# Designing a minibinder for a YbaK domain

The target is a YbaK/aminoacyl-tRNA synthetase-associated domain-containing protein.

Target sequence: MTVARVENQLFRFKPAVQLDPQRIVDELGGKRSGQYVMLSLVAPRATLLVDLEGKIIVHGCRKQDLAHLAAKEVMLRLGEDESGMTFEVGPVVASFDFESPVSLEGVPDLFPEAVLDSELDCLRIDDHKHEIKLLLFRNGRGIATESRHVKLVAMAARRWKQRLSDENLLG

Starting binder: MEEALEDYEEIFEEFEEVFIKEAERQSERIRRIMRGDDEDESPEEEKKFQKKVFKLMLLLMKTFFKRIPYFIVNI

The two are predicted to dock like this:
Amino acid sequence: MTVARVENQLFRFKPAVQLDPQRIVDELGGKRSGQYVMLSLVAPRATLLVDLEGKIIVHGCRKQDLAHLAAKEVMLRLGEDESGMTFEVGPVVASFDFESPVSLEGVPDLFPEAVLDSELDCLRIDDHKHEIKLLLFRNGRGIATESRHVKLVAMAARRWKQRLSDENLLG
Amino acid sequence: MEEALEDYEEIFEEFEEVFIKEAERQSERIRRIMRGDDEDESPEEEKKFQKKVFKLMLLLMKTFFKRIPYFIVNI
């Protein structure tokens, strides 16, 4: 059974208090660029972007708990109350493995939603049924982008494994 | 409060060193996805592969950061 693994996920936190992004620069060593202040944390390891409204976008975490710890760490370092902070879950990047090589060159002739990417040496697949995009490599491993949930990635990967197997494009 | 594509590119260019360090942390997983564990390649082939890994990491980061404006819209 093909399974999917979360590799990265974007989270956005909204503190109950209004943060001034300039404090991240002044007190925590963040760097301003345009409408964002960027801060790198080591423990937990994450890259954070704070917008003009004081929302904290967390990149580089696989799980909400770690992303939440990163946002709490910023609040703690600023001496601000983190109680009442809400969050939104952003898109998922997940990986999957068909455990069988794929004959990439034959796929676009049979499946118009699949296109070869010569620079990455992979297929780009637009899976409209699950509303996700897949990258599929010759070794049968792949990466799903723009997915809202890892379970949809697993379903899409199982679908494409079956479709390609039916056309003798696996193995 | 829309984000222009040009604004995203400026953020990425100014913070490239940080993003490269993050990409290095995650790179072993990406390399294993793209190639596998048993690669005996020439130095030239390894350099080409590393360029592909970097391009994929940029694609993944750009995909994520294009979604940022949609988190901000209704304030």
């Amino acid at each position: 059974m093909t399974v999917a693994r979360v590799e990265n996920q974007l989270f956005r936190f909204k503190p109950a208090v209004q943060l001034d992004p300039q404090r991240i620069v002044d007190e925590l060593g963040g760097k301003r660029s345009g409408q964002y202040v960027m801060l790198s944390l080591v423990a937990p390891r994450a890259t954070l972007l704070v917008d003009l409204e004081g929302k904290i976008i967390v990149h580089g975490c696989r799980k909400q708990d770690l992303a939440h710890l990163a946002a709490k760490e910023v609040m703690l370092r600023l001496g601000e109350d983190e109680s009442g902070m809400t969050f939104e879950v952003g898109p998922v990047v997940a990986s999957f493995d068909f455990e069988s090589p794929v004959s990439l060159e034959g796929v676009p002739d049979l499946f118009p939603e699949a296109v070869l990417d010569s620079e990455l040496d992979c297929l780009r697949i637009d899976d409209h049924k699950h509303e996700i995009k897949l990258l599929l490599f010759r070794n049968g491993r792949g990466i799903a982008t723009e997915s809202r949930h890892v379970k949809l990635v697993a379903m899409a990967a199982r679908r494409w494994k079956q479709r390609l197997s039916d056309e003798n494009l696996l193995g | 409060m829309e984000e222009a594509l040009e604004d995203y590119e400026e953020i990425f260019e100014e913070f490239e060193e940080v993003f490269i360090k993050e990409a290095e942390r995650q790179s072993e997983r990406i390399r294993r996805i793209m190639r596998g564990d048993d690669e005996d390649e020439s130095p030239e082939e390894e350099k080409k592969f590393q360029k592909k890994v970097f391009k994929l990491m940029l694609l993944l980061m750009k995909t994520f950061f294009k979604r940022i404006p949609y988190f901000i819209v209704n304030i």

All structures and binding outcomes here are computed predictions, untested by experiment.

## The loops and nearby helix positions

Q: Binder loop residue F71 rests on target L10, R12 and G90. Is F71W predicted to be favourable or unfavourable for binding?

A: Neither; it looks neutral, so the starting design remains the incumbent. The larger ring also reaches target F11, E88, V89 and P91, but covering more surface brings no evident benefit.

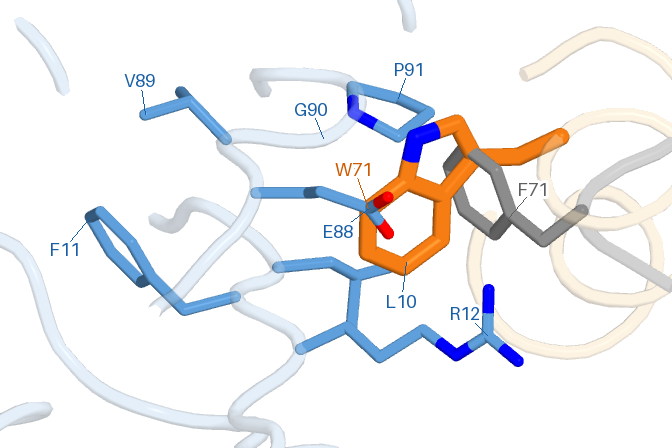
F71W beside target L10, R12 and E88 to P91, with the old side chain gray, the new one orange and target residues blue. The close-ups each come from a single predicted structure, whose polar contacts are dashed; some don't hold up in repeat predictions, and the text doesn't count them.

Q: Binder G36, in the loop between the helices, only grazes target N139 and R141. Would G36P leave predicted binding unaffected?

A: No, it would rise, and this mutant becomes the incumbent. Proline makes no lasting contact itself, but binder I33 now meets target R141, and binder R35 gains a backbone hydrogen bond to target N139. Replacing flexible glycine may steady the loop for its neighbours.

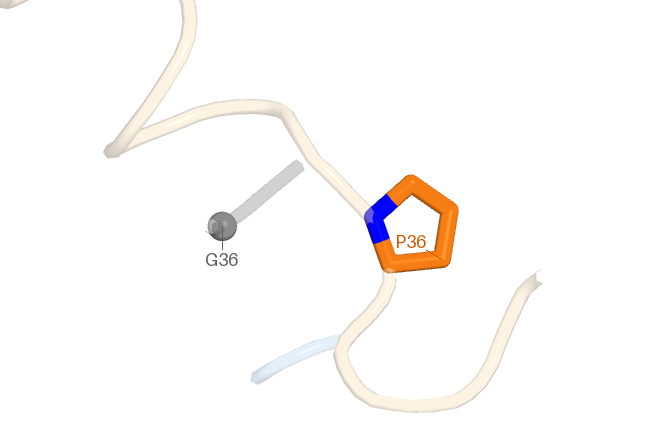
G36P, with no target residue near enough to be drawn.

Q: On helix 2, binder F64 lies against target N8, Q9, L10, H59 and P91 to V93. What happens to modelled binding with F64R?

A: It decreases, and the mutation is dropped. Arginine hydrogen-bonds to target H59 but loses Q9, P91 and V92. A flexible, charged side chain probably suits this largely nonpolar patch less well than a flat hydrophobic ring.

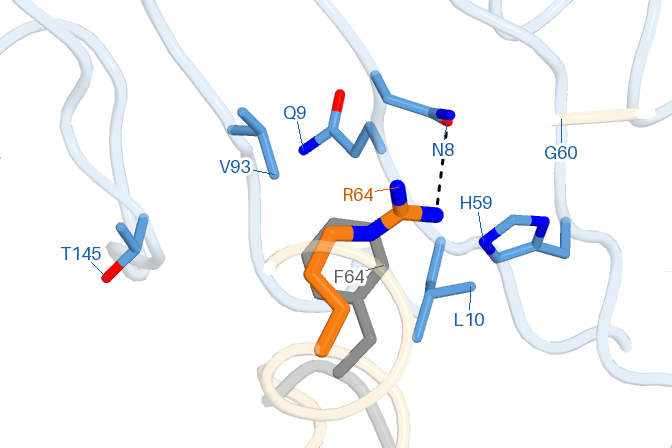
F64R among target N8, Q9, L10, H59 and V93.

Q: Binder R25, on helix 1, presses against the like-charged target R45. Does R25Q leave predicted binding intact?

A: Yes, essentially untouched, so the incumbent stays. Glutamine removes the charge pairing and hydrogen-bonds to target R45, which suggests that the repulsion costs little.

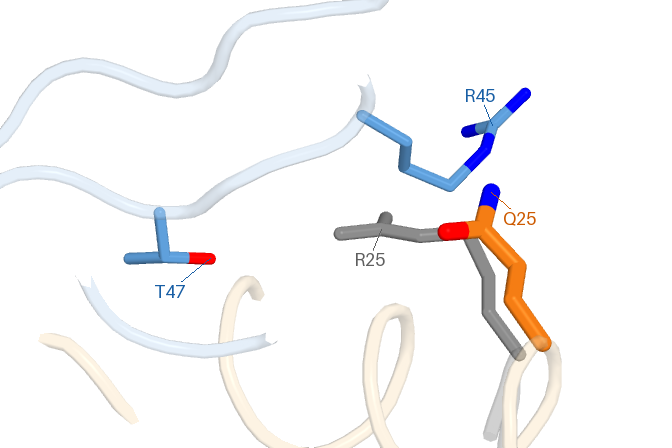
R25Q near target R45 and T47.

Q: Binder loop residue I68 touches target I57. Is I68L expected to increase affinity?

A: No; no change is expected, and I68 stays. Leucine keeps target I57 and adds Y36, while a few contacts elsewhere come and go. Either hydrophobic shape seems acceptable.

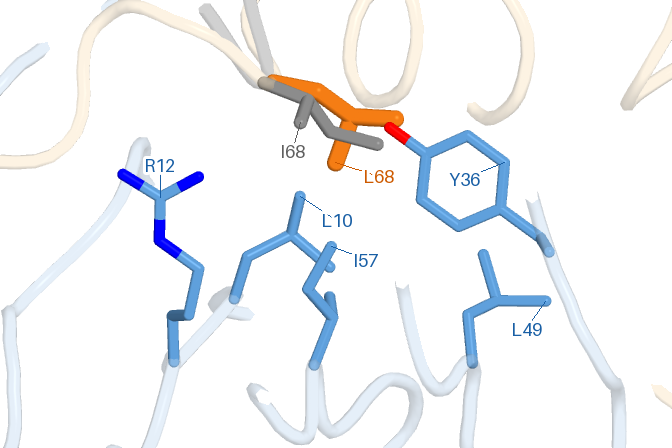
I68L near target Y36, L49 and I57.

Q: The binder's C-terminal I75 has no stable target contact. Does I75R help or hurt in the model?

A: Neither, and it is not kept. Arginine finds no steady partner either, so this position probably lies outside the working interface.

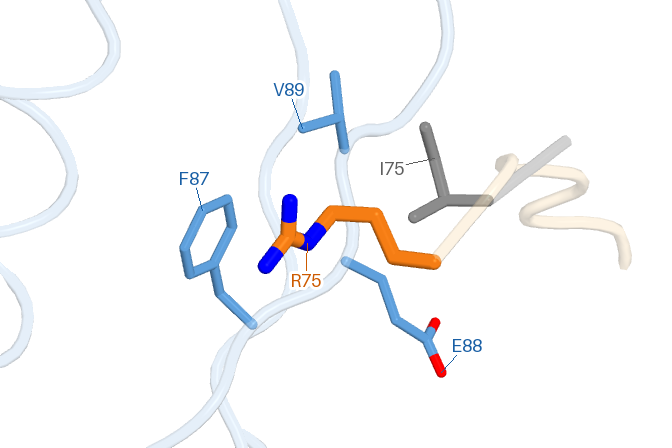
I75R with target F87, E88 and V89.

Q: Binder loop residue R35 makes a backbone hydrogen bond to target N139, while N74 in the tail holds no contact. Is it true that R35F with N74Q would leave predicted binding unaffected?

A: No, it would rise, and the double mutant becomes the incumbent. Binder F35 packs against target F137, and Q74 against target F87 and V89. Binder I33 and M34 gain backbone hydrogen bonds to target R141 and N139, although binder E22 loses its bonds to target T47 and H59. Aromatic packing and the tail's longer reach are both plausible causes, and neither is tested alone.

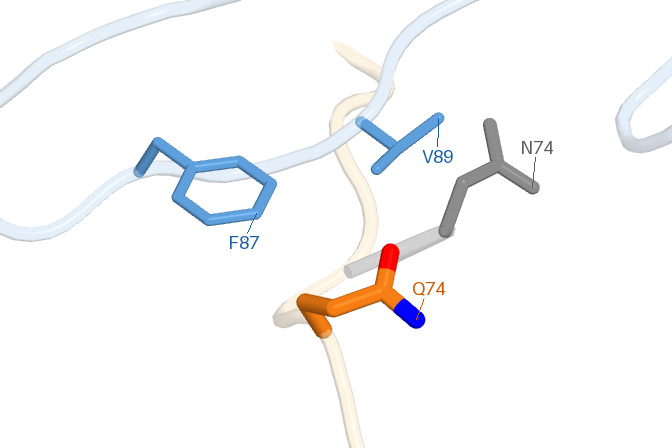
N74Q beside target F87 and V89.

## The faces of the two helices

Q: Binder T63, on helix 2, contacts target T145. Suppose we introduce T63E: what is the forecast?

A: Predicted binding decreases, so threonine stays. Glutamate gives up that contact and sits near target E146, where the two negative charges likely repel.

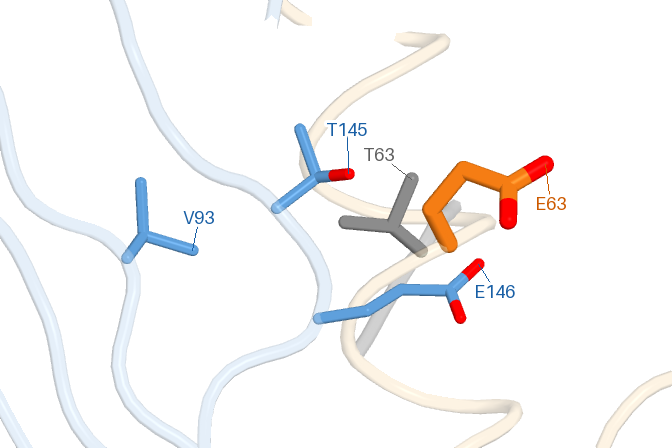
T63E near target V93, T145 and E146.

Q: Binder V18, on helix 1, touches target M38, and binder K66, on helix 2, forms a salt bridge with target E146. Does V18T with K66I leave modelled binding intact?

A: No, it impairs it, and both are discarded. Binder T18 still meets target M38 but brings a hydroxyl to a hydrophobic contact, while I66 loses the salt bridge and finds no replacement. Either could account for the decline.

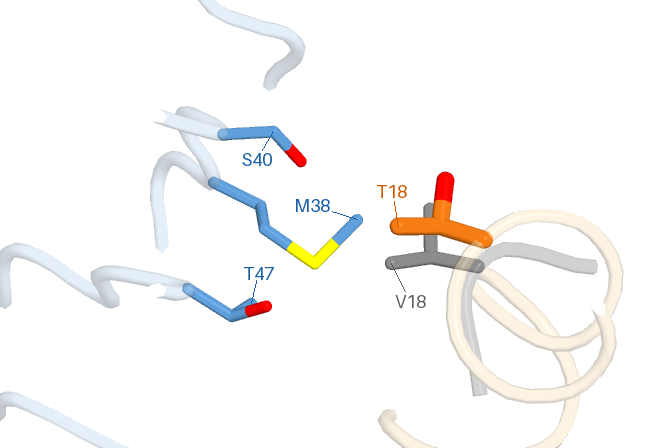
V18T near target M38, S40 and T47.

Q: Binder F15, on helix 1, spans target K31, S33, M38 and L49, and binder F64 covers target N8 to L10, H59, P91 and V93. Is F15L with F64Y expected to increase affinity?

A: No; a decrease is expected, and the incumbent stands. The smaller L15 keeps no steady contact, and binder I11 and E14 lose their packing on target Y36 and S33. Binder Y64 retains most of its partners and hydrogen-bonds to target N8. A loosened helix 1 is a reasonable explanation, but the hydroxyl may also contribute.

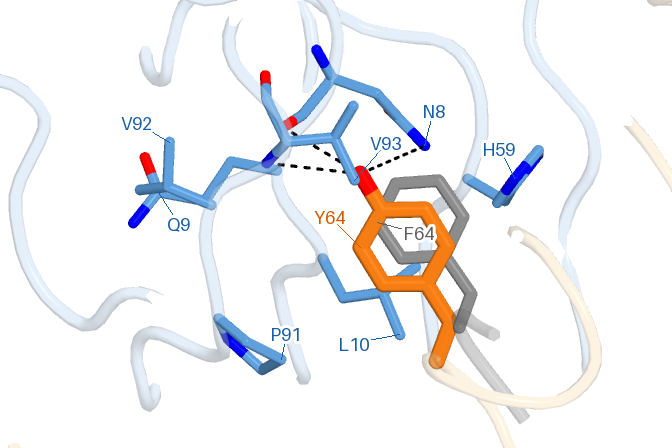
F64Y among target N8 to L10, H59 and P91 to V93.

Q: Binder F15 covers that same patch around target M38, and L56, on helix 2, rests on target F137 and I143. Is F15G with L56K predicted to be favourable or unfavourable?

A: Strongly unfavourable, and neither is kept. The pose shifts, leaving binder G15 with only a backbone hydrogen bond to target R32. Binder K56 forms a salt bridge with target D117 and touches L120, but approaches the positive R124. The new polar bonds apparently cannot replace two hydrophobic contacts, and glycine may also weaken the helix.

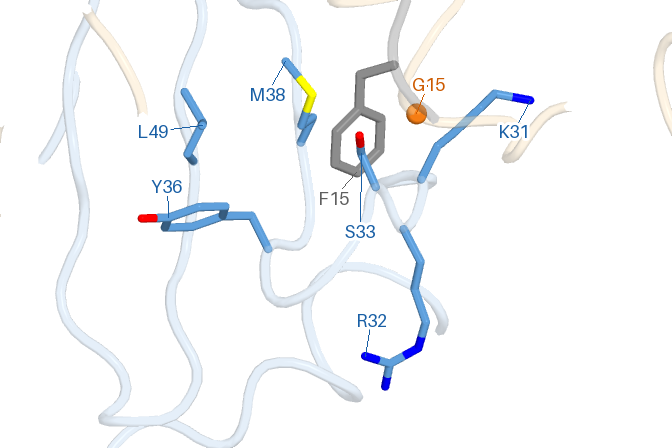
F15G facing target K31 to S33, Y36, M38 and L49.

Q: Binder E3, near the N-terminus, has no lasting contact, while I30, on helix 1, packs against target I143. Would E3L with I30H leave predicted binding unaffected?

A: No, it would drop sharply, so the incumbent remains. Binder L3 reaches target Y36, but H30 only brushes target E7 and I143. Replacing a hydrophobic contact with a polar ring is a plausible cause, though the two mutations are not separated.

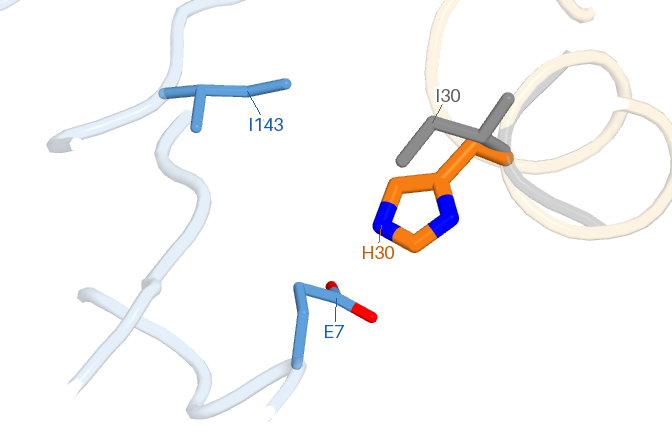
I30H beside target E7 and I143.

Q: Binder K52, on helix 2, leans on target L120. What does the model say about introducing K52L?

A: Predicted binding increases, and the mutant takes over as incumbent. Leucine touches both target L120 and L135, a nonpolar pair that probably suits it better than lysine. The pose also shifts: binder K48 hydrogen-bonds to the backbone of target E119, and binder F64 moves toward target R12 and I57. The gain may therefore extend beyond the local contact.

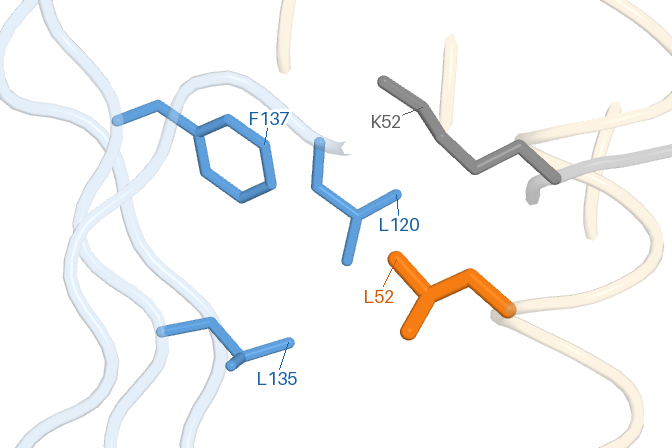
K52L with target L120, L135 and F137.

Q: Binder F64 now sits on target L10, R12, I57, G90 and P91. Does F64Y alone leave predicted binding intact?

A: No, it impairs it, and phenylalanine stays. Tyrosine hydrogen-bonds to target R12 but loses G90, and binder F65 loses target I57. As with arginine earlier, a new hydrogen bond does not seem to repay the disturbed packing.

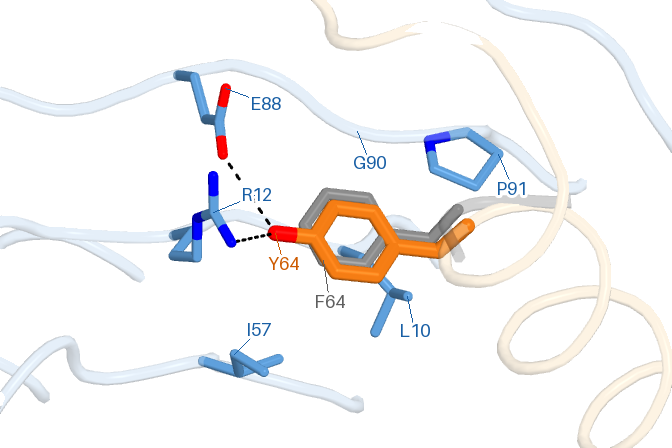
F64Y among target L10, R12, I57, G90 and P91.

## Helix 1 and the flanking loops

Q: Binder E10, on helix 1, just skims target G34 and Q35. Is E10L expected to increase affinity?

A: No; no change is expected, and it is not adopted. Leucine makes no steady contact, so its hydrophobic surface presumably goes unused.

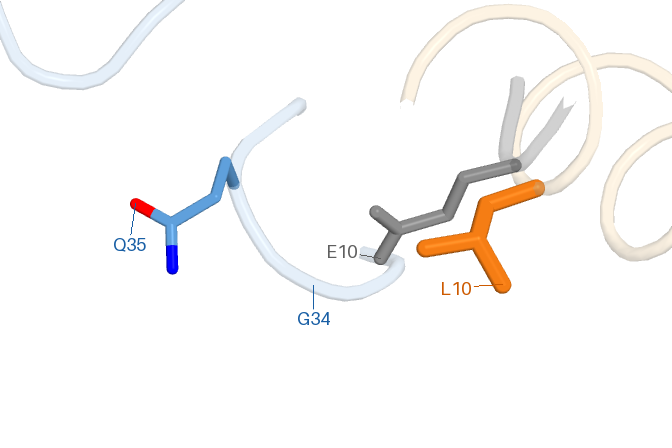
E10L near target G34 and Q35.

Q: Binder V18 packs against target M38, and I75 has no fixed partner. Is V18P with I75S favourable or unfavourable in the model?

A: Strongly unfavourable, so both are dropped. Binder P18 still touches target M38 and S75 remains free, but binder I11 loses target Y36 and L49, and binder E14 loses its hydrogen bond to target S33. Proline cannot donate a helical backbone hydrogen bond and probably distorts helix 1. The earlier tolerance of I75R supports this reading without proving it.

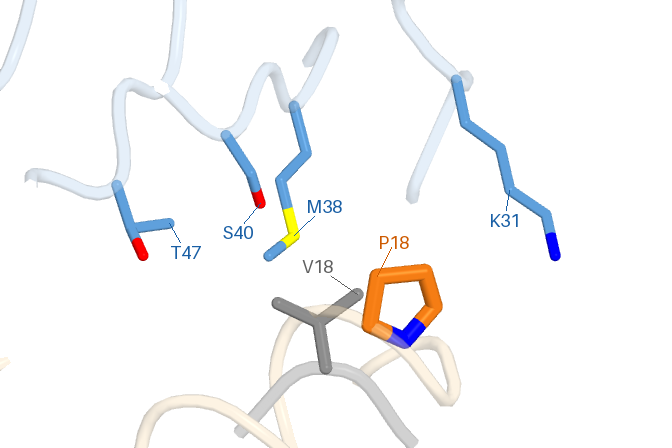
V18P near target K31, M38, S40 and T47.

Q: Binder D37, in the loop between the helices, makes no stable contact. Is it true that D37E would leave predicted binding unaffected?

A: Yes, essentially unaffected, and the incumbent is retained. The longer acid only grazes target N139 and R141, apparently too little to matter.

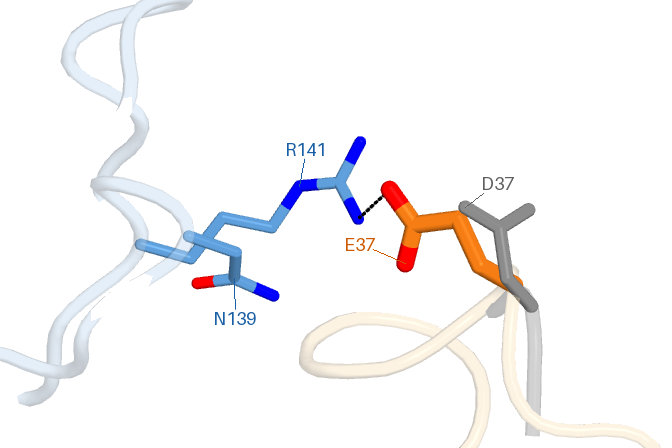
D37E near target N139 and R141.

## What this target wants

The best design carries R35F, G36P, K52L and N74Q. It is predicted to bind far better than the start, with a confidently modelled interface.

Final binder: MEEALEDYEEIFEEFEEVFIKEAERQSERIRRIMFPDDEDESPEEEKKFQKLVFKLMLLLMKTFFKRIPYFIVQI

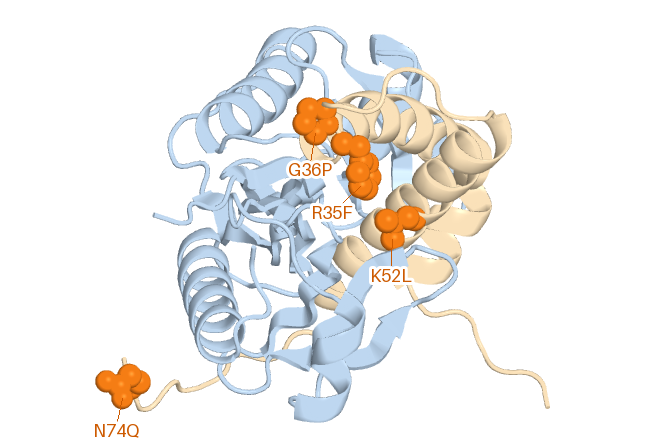
The final complex, with the target pale blue, the binder pale orange and the mutated side chains as orange spheres.

The predictions favour hydrophobic side chains laid across the target's strands. On helix 1, binder I11, F15 and V18 cover target Y36, M38 and L49, with a large ring apparently preferred at 15. On helix 2, binder L60 covers target N8 to L10 and P91 to V93, while F64 sits on target L10, R12, I57, G90 and P91 and fares better than either polar replacement. Binder L52 and L56 supply aliphatic contacts to target L120, L135 and I143.

Around the connecting loop, the models favour binder M34 and F35 against target F137, backbone hydrogen bonds to target N139 and R141, and proline at binder position 36. Binder Q74 arrives together with F35 but holds no steady contact in the final model, so its value is uncertain.

The predictions argue against an acid at binder position 63 and, from paired mutations only, against proline within helix 1, smaller side chains at 15, polar residues at 18, 30 or 56, and loss of the lysine at 66. The substitutions tried singly at binder positions 10, 25, 37, 68, 71 and 75 make little predicted difference.